A nanobody against a Shewanella Smr domain-containing protein

Target, an Smr domain-containing protein from Shewanella: MSEDDSALFLASMQGVKPLKANNAVAPSQGGTSPEGQRRHQEALRRLALEKLSLELDDITPLAPQAVVSVKSQGVQGQVFKLFRQGKYEIQADLDLTGLSLARARELLYDFVTNSQSSGLRNLIVIHGTGVNSQPIPAKLKSYVSAWLAEIEGVQAFHSAPPAWGGAGAMMVMLAKSAQDKLDTAEQHHKGTHRWA

Starting nanobody: QVQLQESGGGLVQPGGSLRLSCSASGSLSSFRVVGWYRQALGKQRELVANISRRGLTAYIDSVKGRFTISRDNAKNMVYLQMNSLKPEDTAVYFCNAANWGLFAPPRSDDYWGQGTQVTVSS

The site on the target comprised residues 57–73, which run from a helix through loops and a strand, and much of 145–157, where a helix turns into another strand. The nanobody met it mainly through CDR2 and CDR3. Both chains are numbered sequentially, without an antibody numbering scheme. Every structure and binding effect described here was computed rather than measured. Substitutions always refer to the binder, and each variant was built on and compared with the running best, initially the starting nanobody.

The first variant, I51A, shortened a CDR2 isoleucine that rested against target Q73. The modelled interface deteriorated sharply, and the binder could no longer be placed reliably. Isoleucine may both support Q73 and brace its own loop, which a lone methyl group would do poorly.

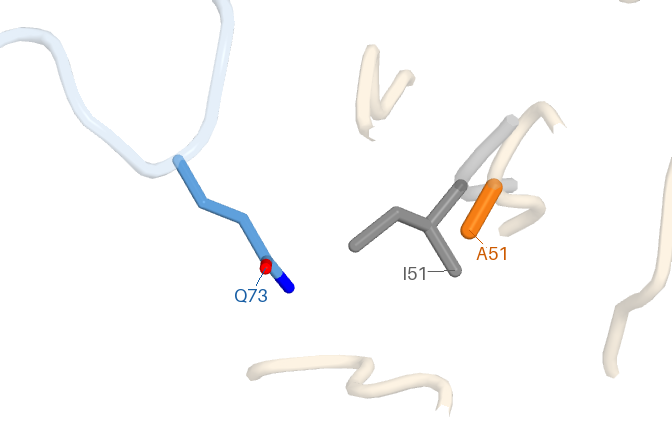
I51A beside target Q73, with the old side chain gray, the new one orange and target residues blue. The close-ups each come from a single predicted structure, whose polar contacts are dashed; only those that persist from model to model count as bonds in the text.

In CDR1, R32K replaced an arginine that formed a salt bridge with target E150. The substitution was predicted to be neutral and was not kept. Lysine only grazed E150, so a positive charge nearby may have sufficed without a close ion pair.

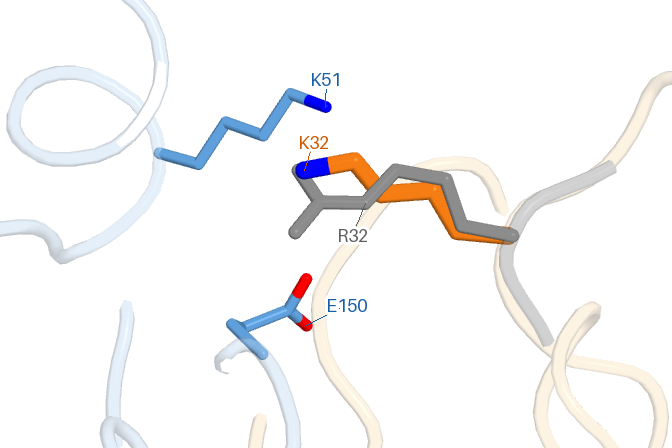
R32K with target K51 and E150.

I51F, L56Y and R107H came together. I51 lay against target Q73, L56 nestled among target V70, S72, A149 and Q155, and R107 in CDR3 paired with target D58 while hydrogen-bonding to the D57 backbone. This variant was expected to be a much weaker binder, and its position was uncertain. The aromatic rings may have crowded CDR2, and histidine is usually uncharged, but these effects could not be separated.

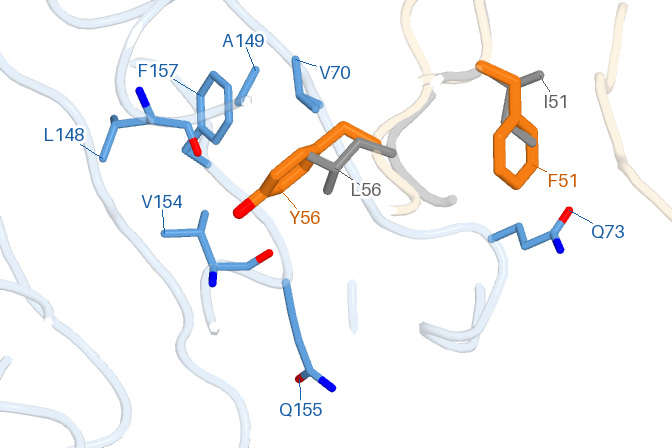
L56Y and I51F laid onto the earlier pose, near target V70, Q73, A149 and Q155.

R54N altered a CDR2 arginine that hydrogen-bonded to the backbone of target A149, I151 and V154 and leaned on E152. It was predicted to be highly deleterious, leaving no dependable binding mode. Backbone carbonyls at the end of a helix are good partners for arginine, and asparagine probably lacked the reach and charge to engage them.

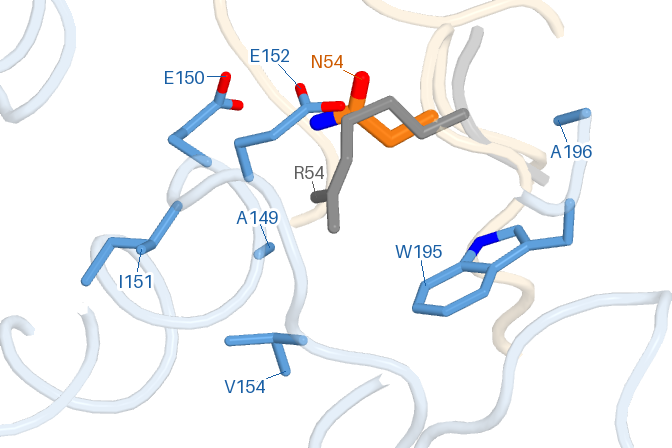
R54N with target A149, I151, E152 and V154.

R54F put an aromatic ring in place of the same backbone-binding arginine. The modelled interface deteriorated, though less severely, and the placement was again uncertain. Phenylalanine's bulk may have compensated a little, but its side chain cannot donate hydrogen bonds.

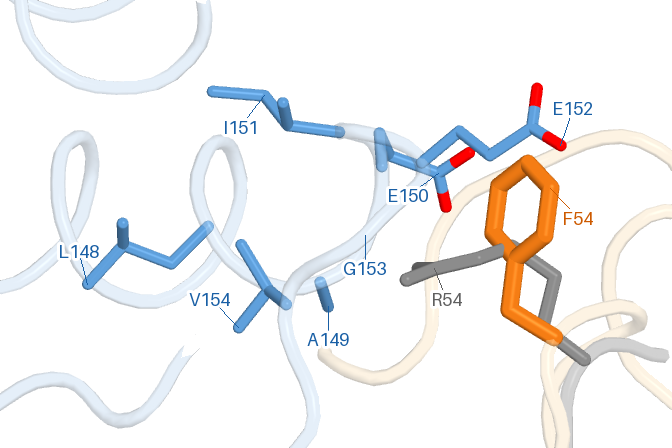
R54F beside target residues L148 to V154.

With R32G, the side chain that paired with target E150 was removed altogether. The prediction was strongly harmful, with no trustworthy arrangement of the complex. Since lysine had been tolerated, the position seemed to need a long, positive side chain, although glycine may also have loosened CDR1.

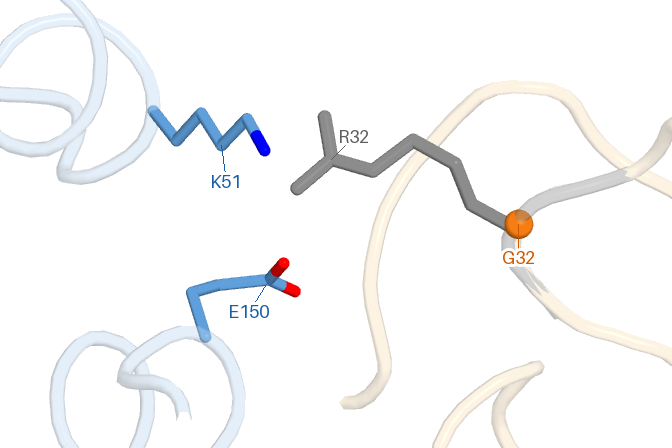
R32G laid onto the earlier pose, with target K51 and E150.

The next variant combined R32S, F103E and R107K. The arginines paired with target E150 and D58, respectively. F103, in CDR3, sat among target V70, S145, A146, A149 and F157, with its backbone hydrogen-bonded to T60. A far weaker binder was expected, and no convincing complex emerged. Burying glutamate in a largely nonpolar pocket would be costly, though the lost charge at position 32 could also have been responsible.

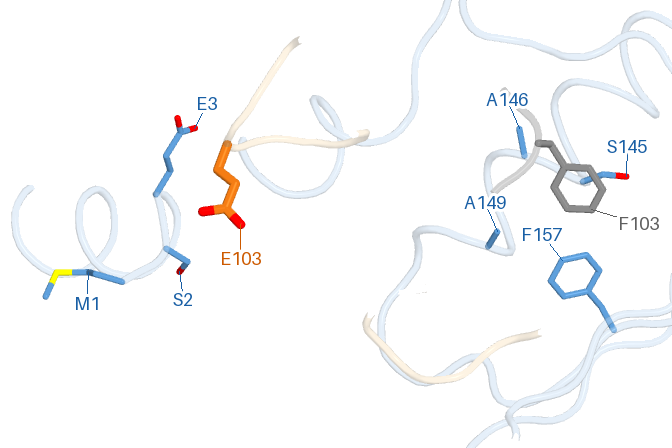
F103E laid onto the earlier pose, near target S145, A146, A149 and F157.

G55V added a side chain to a CDR2 glycine whose backbone hydrogen-bonded to that of target Q73. This was predicted to be very harmful, and the binder lacked a well-defined position. Glycine can adopt backbone angles that valine, branched close to its backbone, strongly resists, so the turn may have been strained.

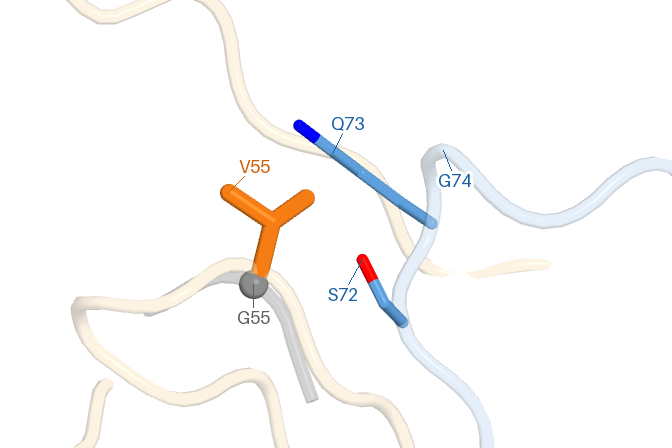
G55V laid onto the earlier pose, beside target S72, Q73 and G74.

R32S, I51Y and L102F changed the partner of target E150, the residue against Q73, and a CDR3 leucine touching A149. The modelled interface deteriorated greatly and gave no reliable contacts. Loss of charge and crowding by the larger rings were both plausible causes.

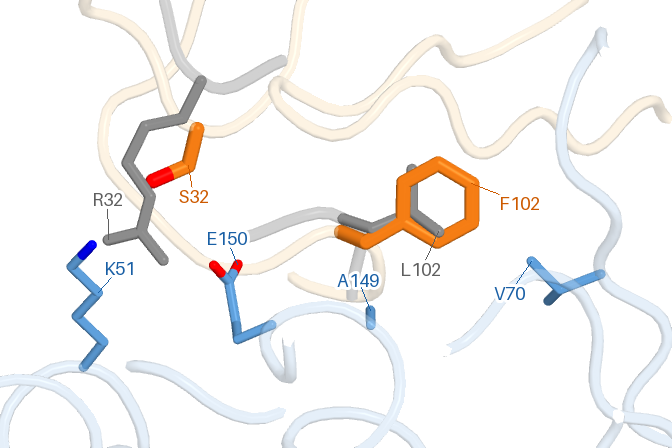
L102F and R32S with target K51, V70, A149 and E150.

Another variant carried R54N, G55R and F103L, affecting the arginine at the target's helix end, the glycine bonded to target Q73 and the ring in the nonpolar pocket. The set was predicted to be severely deleterious, with the docking left in doubt. R54N had done comparable damage alone, so little could be learned about the other substitutions.

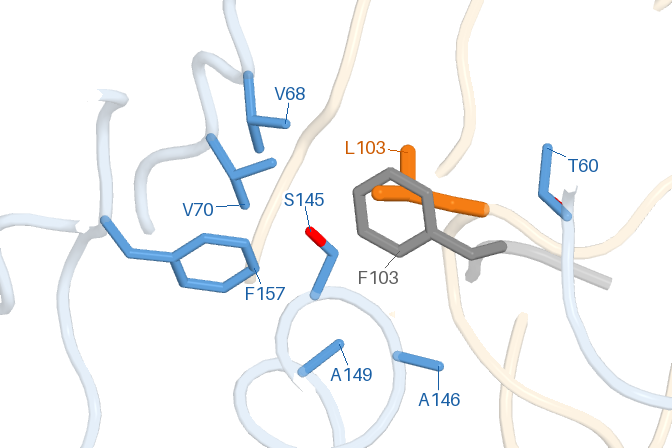
F103L among target T60, V70, A149 and F157.

R54K and F103S revisited the helix-end arginine and the pocket ring, joined by A104H at a CDR3 alanine that brushed target D58 and T60. The resulting nanobody was expected to bind much more weakly and could not be positioned with confidence. Lysine cannot reproduce arginine's spread of hydrogen-bond donors, and serine would leave the pocket mostly empty, but neither was tested alone.

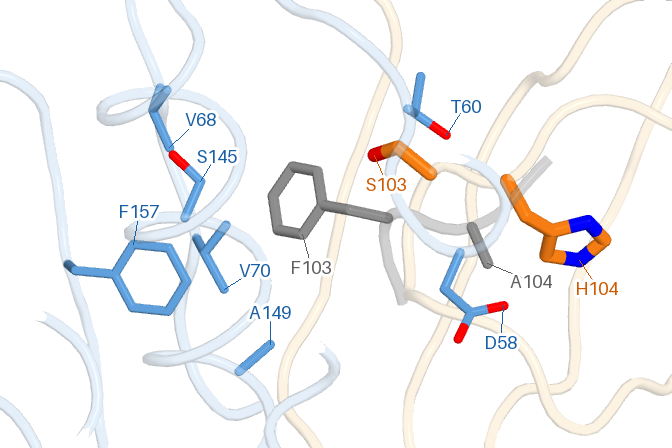
F103S and A104H laid onto the earlier pose, near target D58, T60, V70 and F157.

R32K, A58L and A104S were then made together. R32 paired with target E150, A58 in CDR2 lightly touched target S69 and V70, and A104 skimmed target D58 and T60. The modelled interface improved, and this variant became the running best. K32 formed the salt bridge this time, L58 made only slight contact with V70, and S104 gained a hydrogen bond to the backbone of target D58. That bond was a plausible contributor, especially as R32K alone had been neutral, but no single substitution could be credited.

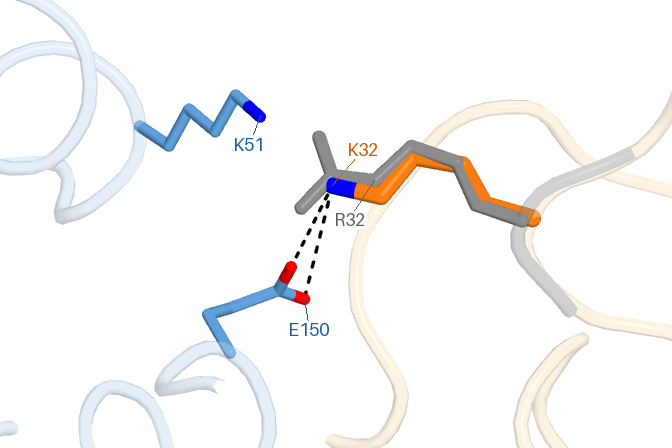
R32K with target K51 and E150.

On that background, W100G removed a CDR3 tryptophan that had no persistent contact with the target. It was predicted to be highly beneficial and was carried forward in the new running best. G100 made no lasting contact either, so its contacts did not explain the gain. Perhaps removing the bulky ring let CDR3 settle more easily against the site.

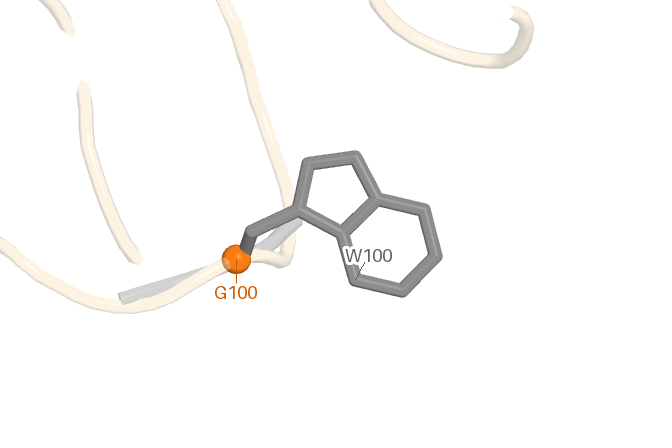
W100G, with no target residue close enough to be drawn.

L56F enlarged the leucine lying among target V70, S72, A149 and Q155. The modelled interface deteriorated markedly, and the binding mode became uncertain. The space was probably too tight for a rigid ring, which would also fit the earlier variant containing L56Y.

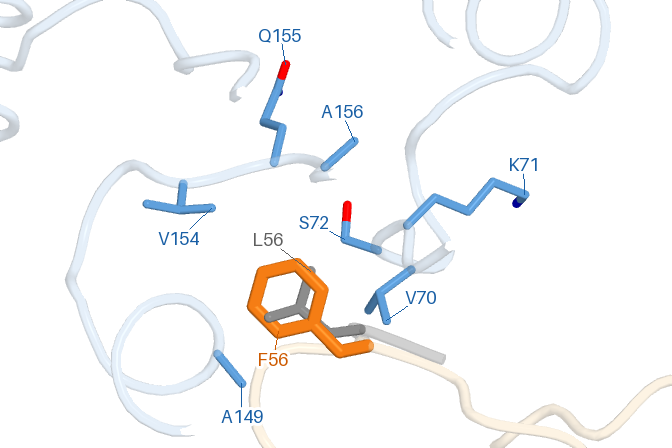
L56F among target V70, S72, A149 and Q155.

G55N, G101R and P105L altered the glycine bonded to target Q73, a CDR3 glycine just reaching E150, and a proline now resting on I59. Together they were predicted to be very deleterious, yielding no credible placement. Glycine and proline both shape loops, so either CDR2 or CDR3 might have been distorted.

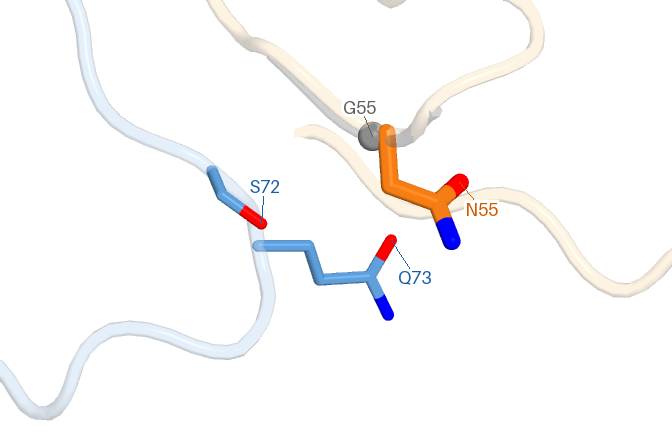
G55N beside target S72 and Q73.

G55R, now on its own, replaced the glycine whose backbone met target Q73. This variant was expected to be a weaker binder. R55 kept the backbone hydrogen bond and added contact with Q73, but a hydrogen bond from binder framework K64 to the target V67 backbone disappeared. The turn apparently accommodated arginine better than valine, though perhaps at the cost of a small shift felt elsewhere.

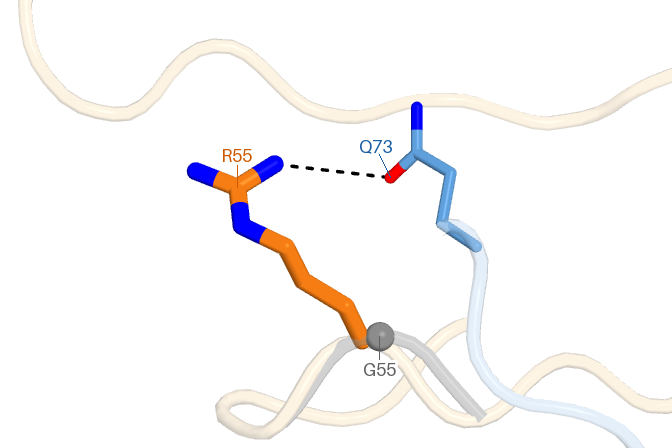
R55, introduced by G55R, beside target Q73.

R54Q, L56Q and L58N changed the arginine at the target's helix end, the leucine between target V70 and A149, and the leucine grazing S69 and V70. The combination was predicted to be strongly harmful, and the complex was poorly defined. It removed both a charged hydrogen-bond donor and nonpolar surface from CDR2, and either loss might have been enough.

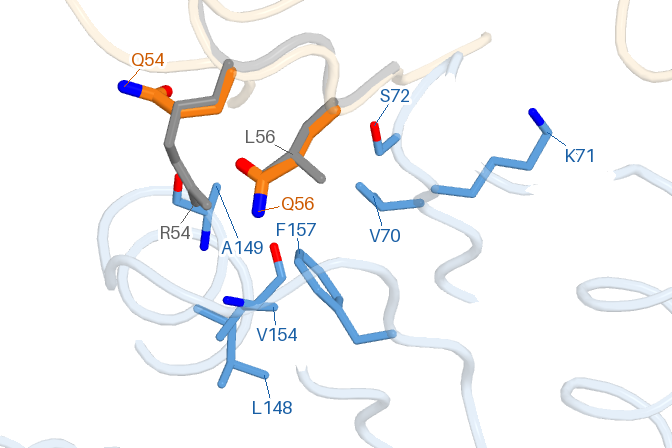
L56Q and R54Q laid onto the earlier pose, near target V70, S72, A149 and V154.

The best design overall carried R32K, A58L, W100G and A104S. It had a confidently modelled interface and was expected to be a much stronger binder than the starting nanobody.

Final nanobody: QVQLQESGGGLVQPGGSLRLSCSASGSLSSFKVVGWYRQALGKQRELVANISRRGLTLYIDSVKGRFTISRDNAKNMVYLQMNSLKPEDTAVYFCNAANGGLFSPPRSDDYWGQGTQVTVSS

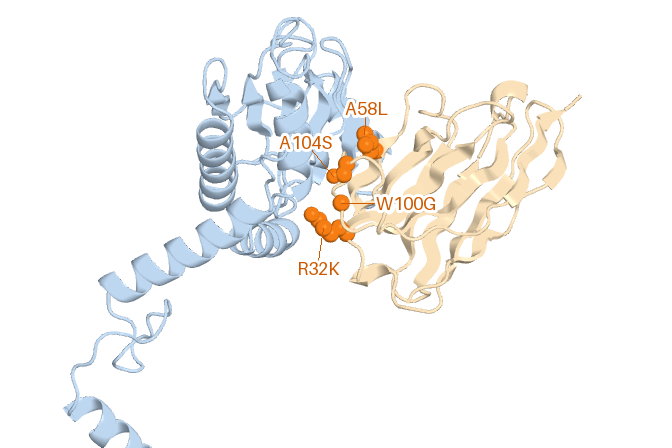
The whole final complex, with the target pale blue, the binder pale orange and side chains differing from the start as orange spheres.

For this target, the predictions favored a closely fitted CDR2: isoleucine at 51 against target Q73, arginine at 54 for the backbone of target A149, I151 and V154, glycine at 55, and leucine at 56 between target V70 and A149. Binder T57 also bonded to the target K71 backbone, though it was never varied. Position 32 suited either arginine or lysine opposite target E150.

In CDR3, the favored design kept F103 in the pocket around target V70, A149 and F157, with L102 alongside, P105 against target I59, and S104 and R107 engaging target D58. These positions were changed only in combinations, so their individual requirements remained less certain. Glycine was clearly preferred to tryptophan at 100, despite making no steady contact. The predictions argued against shrinking I51, replacing R54, adding a side chain at 55, putting a ring at 56 or stripping away the positive side chain at 32.